A methionine on a helix of the target, a GYD domain-containing protein from a Gammaproteobacteria bacterium, offered a long, flexible, nonpolar side chain for a binder to close around. The starting design was a 75-residue minibinder that met it with its first and third helices.

Target sequence: MNKFVLFGSYTTEAMRGFIAQPDQNRRVAAEMIAEAVGAELLDFFLTKGEHDFVAVGQGTSSQILAIKMATMSSGALYNLRVLEEVDLAEPAALASKALANYKTPSSLGAK

Starting binder sequence: NLDKPIPLFEFFEIAARTRLARLRRTDPGHPNLPELERLLRAAQRALRRLQRGDTPAARRRAFDSFRAFFRLINQ

A model of the two together, with the target as the first chain:
């Protein structure tokens, strides 16, 4: 179980929906989508800038990918991106070992 | 409050049906199986009505029916 951040943009049709009903609550829809795959919505807010919303959730990588695929196929969203929470300790340790071996064995003149 | 097109509700039906089938295989004695089956049938009925006539009331009924299913299976 990892936290995820999903962000993306609304299509022209979805924006017309906002104009038609300015007070609609998009968080309720986002929560339902997460629940459908067994994930959990932790936060949701609309944004100004390059993207139109941010959703913070918690679930497996497969659950979050399913949300991305379903929402992109619905025609309401586009350019949906996913950032997944990571722990860098093990990857960093592995990289440190690889760099130490690369520098040490490949150094000319062996120190 | 729901402004998603009918394909999103079809995704909910597939997700609900798939998850219930998995629960039935992995935990056939699960105490919530009878209620989950009842809720799935109600949600499927609401989806068929929405497909025949896309109104705000039909969308709300379908949304509430699937929500009840997902809230129970996620416990």
């Amino acid at each position: 179980m990892n936290k995820f951040v999903l962000f993306g943009s609304y299509t022209t049709e979805a924006m017309r929906g906002f104009i038609a009903q300015p007070d609609q609550n998009r968080r309720v829809a986002a929560e339902m989508i997460a629940e459908a795959v067994g994930a959990e919505l932790l936060d949701f807010f609309l944004t100004k800038g390059e993207h139109d919303f941010v959703a913070v959730g918690q679930g497996t990588s497969s659950q979050i990918l399913a949300i991305k695929m379903a929402t992109m196929s619905s025609g309401a969203l586009y350019n949906l991106r996913v950032l997944e929470e990571v722990d860098l300790a093990e990857p960093a340790a592995l990289a440190s070992k690889a760099l130490a071996n690369y520098k040490t064995p490949s150094s000319l003149g062996a120190k | 409050n729901l402004d998603k097109p009918i394909p999103l509700f079809e995704f909910f039906e597939i997700a609900a049906r798939t998850r219930l089938a998995r629960l039935r295989r992995t935990d056939p004695g699960h105490p919530n199986l009878p209620e989950l089956e009842r809720l799935l049938r109600a949600a499927q009925r609401a989806l068929r009505r929405l497909q025949r006539g896309d109104t705000p009331a039909a969308r709300r009924r379908a949304f509430d029916s699937f929500r009840a299913f997902f809230r129970l299976i996620n416990q």

Nothing here was measured: the structures were modelled, and every effect on binding was judged from how a structure predictor rated the interface.

The methionine, M32, shared its helix with V28, A29, I33, E35, A36 and V37. From the binder's first helix, L8 touched the target's I33, F11 reached V37 and A70, F12 covered M32, I33 and A36, and A15 sat against A36. From the third, F63, R67 and F70 gathered around M32. The binder's R19 and N74 hydrogen-bonded to the backbone of the target's E35, and R71 formed a salt bridge with its side chain. Each variant was built on the running best, initially this design, and compared with it. All swaps refer to binder positions.

D3Q+A15V gave a large predicted loss. In the binder's N-terminal loop, D3 had only grazed the target's Q24 and R26, whereas Q3 rested on A76. V15 still met the target's A36, but binder R19 moved its backbone hydrogen bond from E35 to A36, and R71 stopped packing against E35. The bulkier valine may have nudged the helices apart, though its effect was not isolated.

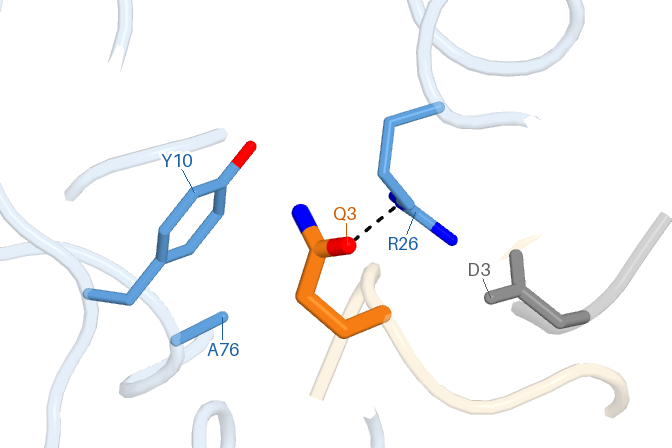
D3Q near the target's Y10, R26 and A76, with the old side chain in gray, the new one in orange and target residues in blue. Here and below, any dashes link polar atoms that lie close in one sampled model; only those that persist from model to model count as bonds in the text.

A large predicted loss came with D3R+F12L. R3 found no lasting contact, and L12 kept only the target's M32, giving up I33 and A36. The binder shifted, R19 lost its bond to the target's E35, and R67 and F70 came off M32. Leucine may have been too small to span the patch the ring had covered.

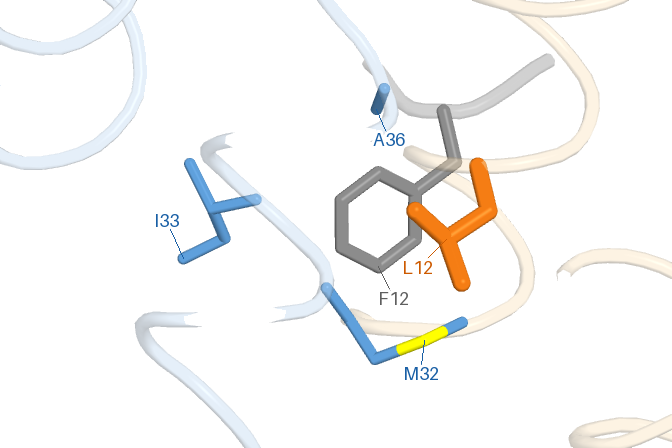
F12L with the target's M32, I33 and A36.

L2P+D3W+F70I was a predicted loss. Like the leucine before it, P2 hardly met the target, while W3 lay against the target's R26 and A76. I70 kept the phenylalanine's partners, M32, E35 and A36. Binder R19 gained contact with V37, but R71 lost both its packing and its salt bridge with E35, a possible cost.

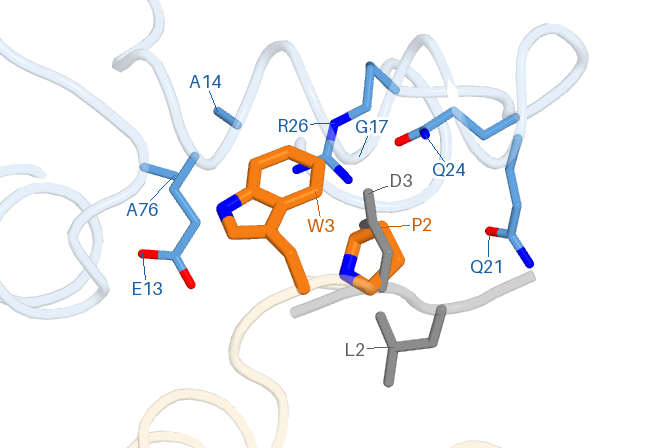
D3W and L2P with the target's E13, A14, G17, Q21, Q24, R26 and A76.

For D3S+F70L, the predicted loss was large. The swaps shortened a loop residue and removed the ring lying over the target's M32, E35 and A36. The model could not place this binder reliably, so there were no new contacts to interpret.

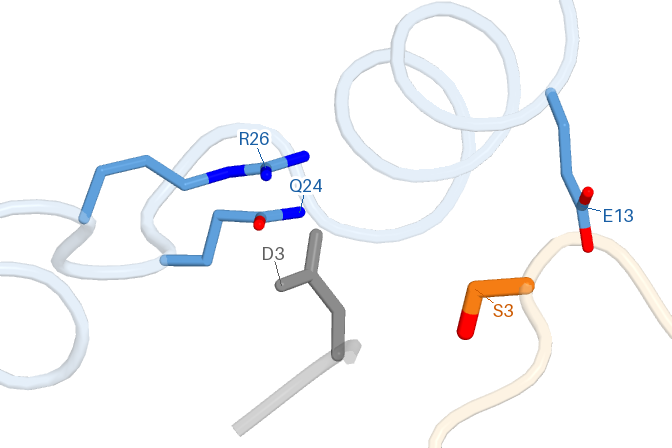
D3S overlaid on the earlier design's pose, with the target's E13, Q24 and R26.

D3L+R67H+F70T produced a large predicted loss, again with no dependable pose. Binder R67 and F70 had both pressed on the target's M32, and the shorter, polar-ended replacements may have left it poorly covered.

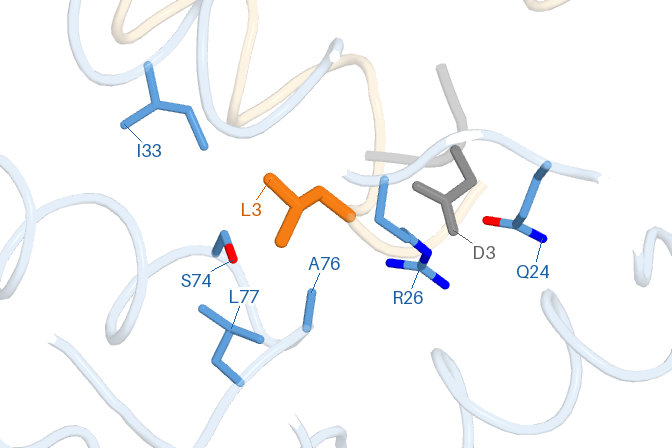
D3L overlaid on the earlier design's pose, with the target's Q24, R26, I33, S74, A76 and L77.

D3S+F63M came out as a predicted loss. S3 touched the target's E13, and M63 held the same V28 and M32 as the phenylalanine had. Binder F11 added A36, while R71 no longer packed against E35. These small differences did not clearly explain the result.

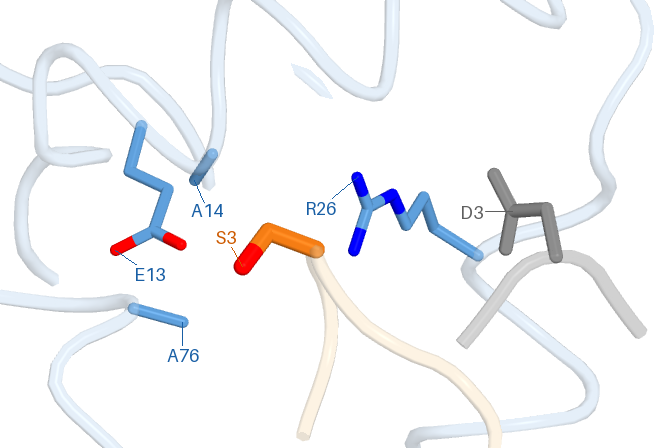
D3S with the target's E13, A14, R26 and A76.

K4L+F70I brought a predicted gain and became the running best. L4, like the lysine, only brushed the target, and I70 retained M32, E35 and A36. The loop around L4 settled in, however: the backbone of binder D3 hydrogen-bonded to the target's R26, and P5 packed against S74 and A76. Binder A15 left A36, and R71 lost its hold on E35, so that salt bridge was evidently dispensable. F70I had also appeared in a predicted loss, which suggested that its value depended on the accompanying swaps.

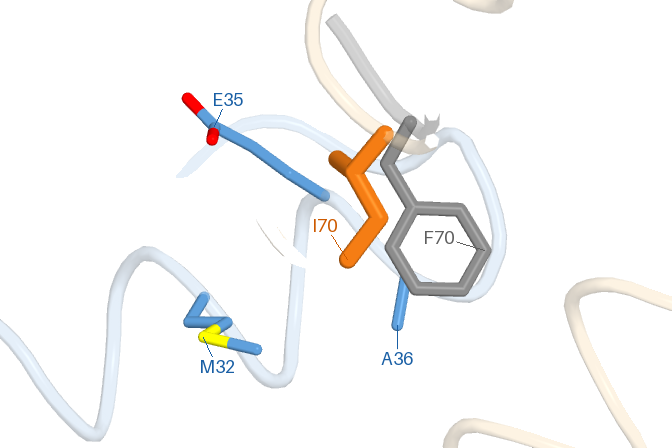
F70I with the target's M32, E35 and A36.

With N1Q+L2P+L8I came a predicted gain, and all three swaps were carried forward. N1 had been only lightly in touch, but Q1 made a backbone hydrogen bond to the target's Q21. P2 took over the leucine's place on V28 and A29, perhaps stiffening the loop. Near the start of the first helix, I8 kept the target's I33 and added T71 and S74, so its branched shape seemed to suit the space between two target helices. Binder D3 gained a backbone bond to Q24 while leaving G17, and F63 slipped off V28.

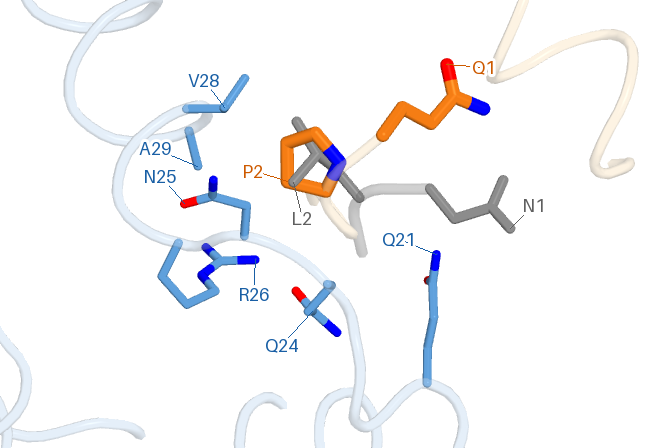
L2P and N1Q with the target's Q21, Q24, N25, R26, V28 and A29.

P7Q+I8F+F63I led to a large predicted loss. Q7 largely gave up the proline's contact with the target's S74, I63 stayed on M32, and F8 added A70 to the isoleucine's partners. Although binder L4 now reached A29, the loop lost its bonds to Q21 and Q24, and P5 left A76. Extra bulk at position 8, or the missing proline, may have unseated it.

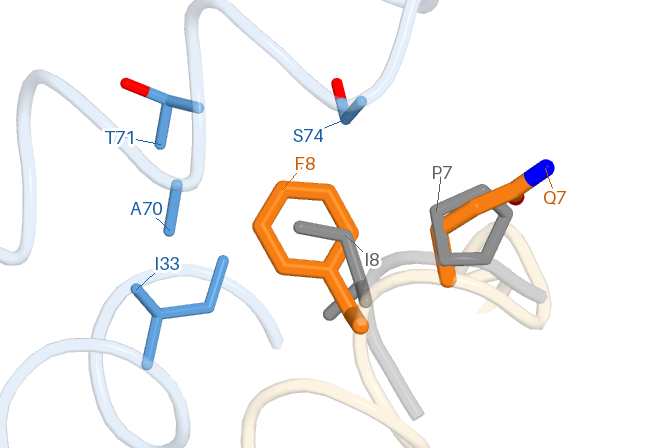
I8F and P7Q with the target's I33, A70, T71 and S74.

P2V+F9Y+R22E left predicted binding about level, and the swaps were not kept. V2 covered the target's V28 and A29 as proline had, and binder positions 9 and 22 had no steady contact before or after. Q1 lost its bond to the target's Q21 at no evident net cost.

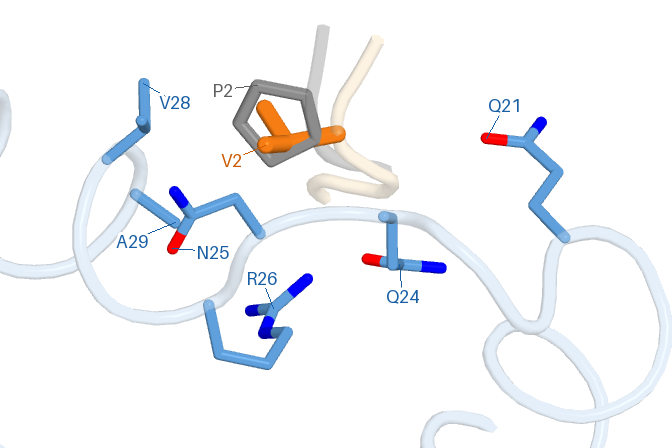
P2V with the target's Q21, Q24, N25, R26, V28 and A29.

D3W+R17E+F63W yielded a predicted gain and took over as the running best. W3 preserved the backbone bonds to the target's Q24 and R26 and laid its ring across E13, A14 and G17, where small alanine and glycine residues plausibly left room for a flat side chain. W63 covered V28 as well as M32, and binder P2 picked up Q24. Position 17 stayed clear of the target. The tryptophans were the likelier contributors, though neither was tested alone. In the earlier variant with D3W, the ring had lain elsewhere, so the surrounding loop probably mattered.

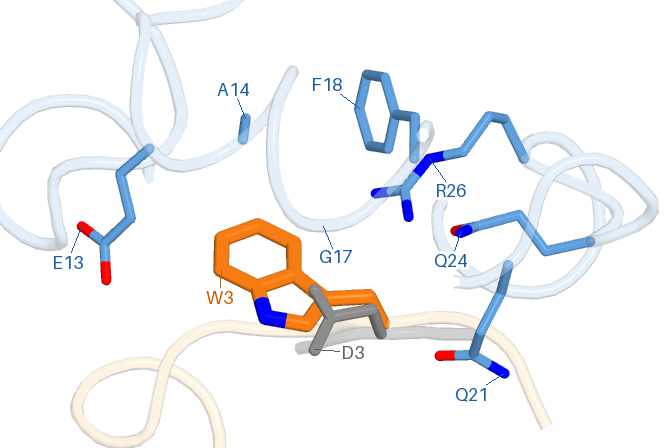
D3W with the target's E13, A14, G17, F18, Q21, Q24 and R26.

P5A+I8V+N74K resulted in a large predicted loss, with no trustworthy pose. The swaps trimmed two side chains that had packed around the target's S74 and replaced the asparagine bonded to the backbone of E35. Any of these could have been responsible.

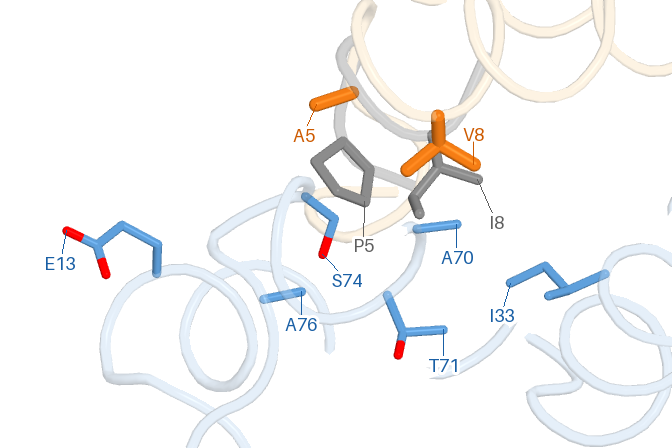
I8V and P5A with the target's E13, I33, A70, T71, S74 and A76.

The outcome of I8F+R19K was a large predicted loss. F8 again added the target's A70, and again the loop loosened, with binder Q1 leaving Q21 and P2 leaving Q24. R19 had bonded to the backbone of the target's E35 and A36 and packed on V37, whereas K19 merely rested on A36. Arginine's broad tip can donate to neighboring carbonyls at a helix end, which lysine's single amino group does less readily.

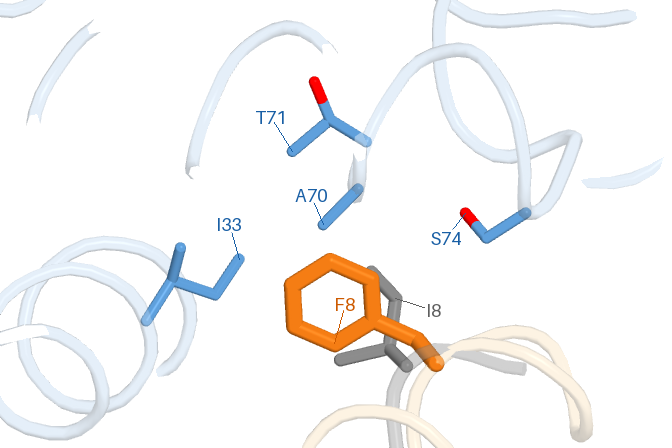
I8F with the target's I33, A70, T71 and S74.

P2D+I8V+F11R registered a large predicted loss, and its placement was too uncertain to read. Binder P2 had lain on the target's Q24, V28 and A29, and F11 on V37, A66 and A70. Putting charges against these mostly nonpolar surfaces was probably costly, and the shorter V8 may have added to it.

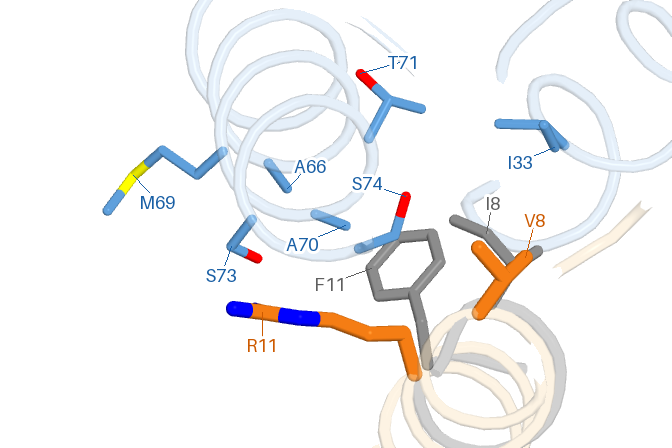
F11R and I8V overlaid on the earlier design's pose, with the target's I33, A66, M69, A70, T71, S73 and S74.

P2I+F66E made no appreciable predicted difference and was not retained. I2 added the target's N25 to the proline's contacts, and binder W3 also reached A76. E66, like F66, only skimmed M32, which may be why a charge was tolerated there.

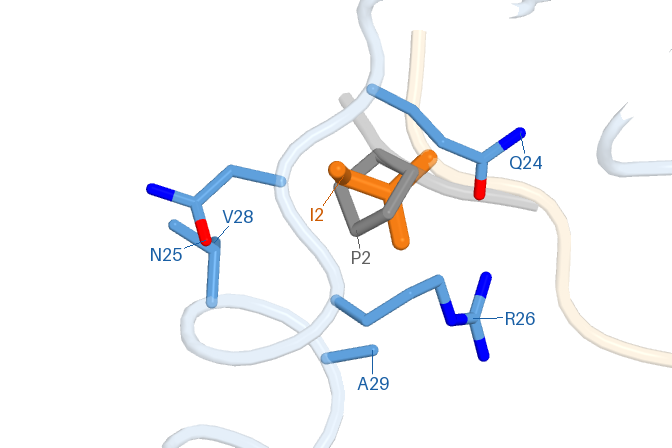
P2I with the target's Q24, N25, R26, V28 and A29.

W3Y+F12E amounted to a predicted loss. Y3 kept the backbone bonds and the target's G17 but no longer covered E13 or A14. E12 lost I33 and set a carboxylate beside nonpolar M32 and A36. Binder R67 came off M32, and new contacts from L4 to I33 and from W63 to A29 apparently did not compensate.

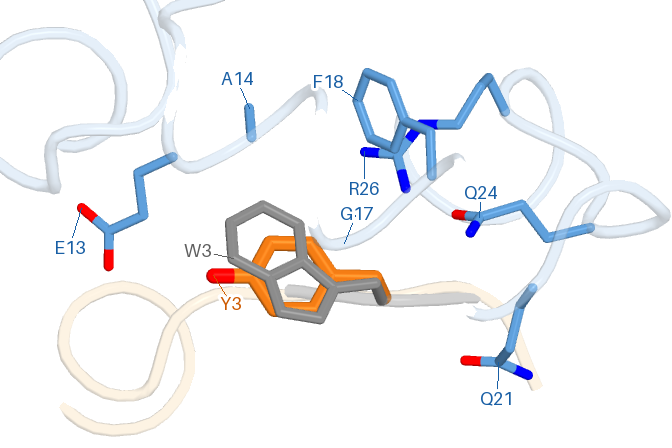
W3Y with the target's E13, A14, G17, F18, Q21, Q24 and R26.

The best design overall was the one reached with D3W+R17E+F63W, which also carried N1Q+L2P+K4L+L8I+F70I. It had a confidently modelled interface and represented a large predicted gain over the start.

Final binder sequence: QPWLPIPIFEFFEIAAETRLARLRRTDPGHPNLPELERLLRAAQRALRRLQRGDTPAARRRAWDSFRAFIRLINQ

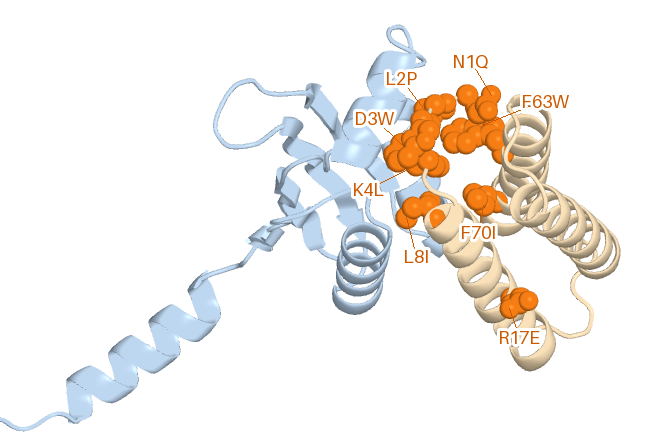
The whole final complex, with the target in pale blue, the binder in pale orange and side chains that differ from the start as orange spheres.

The predictions favored broad nonpolar cover of the target's M32 helix, supplied by binder F12, W63, I70 and the long side chain of R67, with F11 bridging V37, A66 and A70. Isoleucine suited position 8, between the target's I33, T71 and S74. At the helix end, binder R19 and N74 provided hydrogen bonds to the target backbone, while the salt bridge to E35 was optional.

They also favored a well-seated N-terminal loop. Binder position 2 accepted proline, valine or isoleucine against the target's V28 and A29. Position 3 did best as tryptophan over E13, A14 and G17, with backbone bonds to Q24 and R26, and prolines at 5 and 7 rested by S74.

The swaps to avoid, on these predictions, were phenylalanine or valine at 8, smaller or charged residues at 11 and 12, lysine at 19, and leucine or threonine at 70. Each came with other swaps, so these were patterns rather than isolated effects.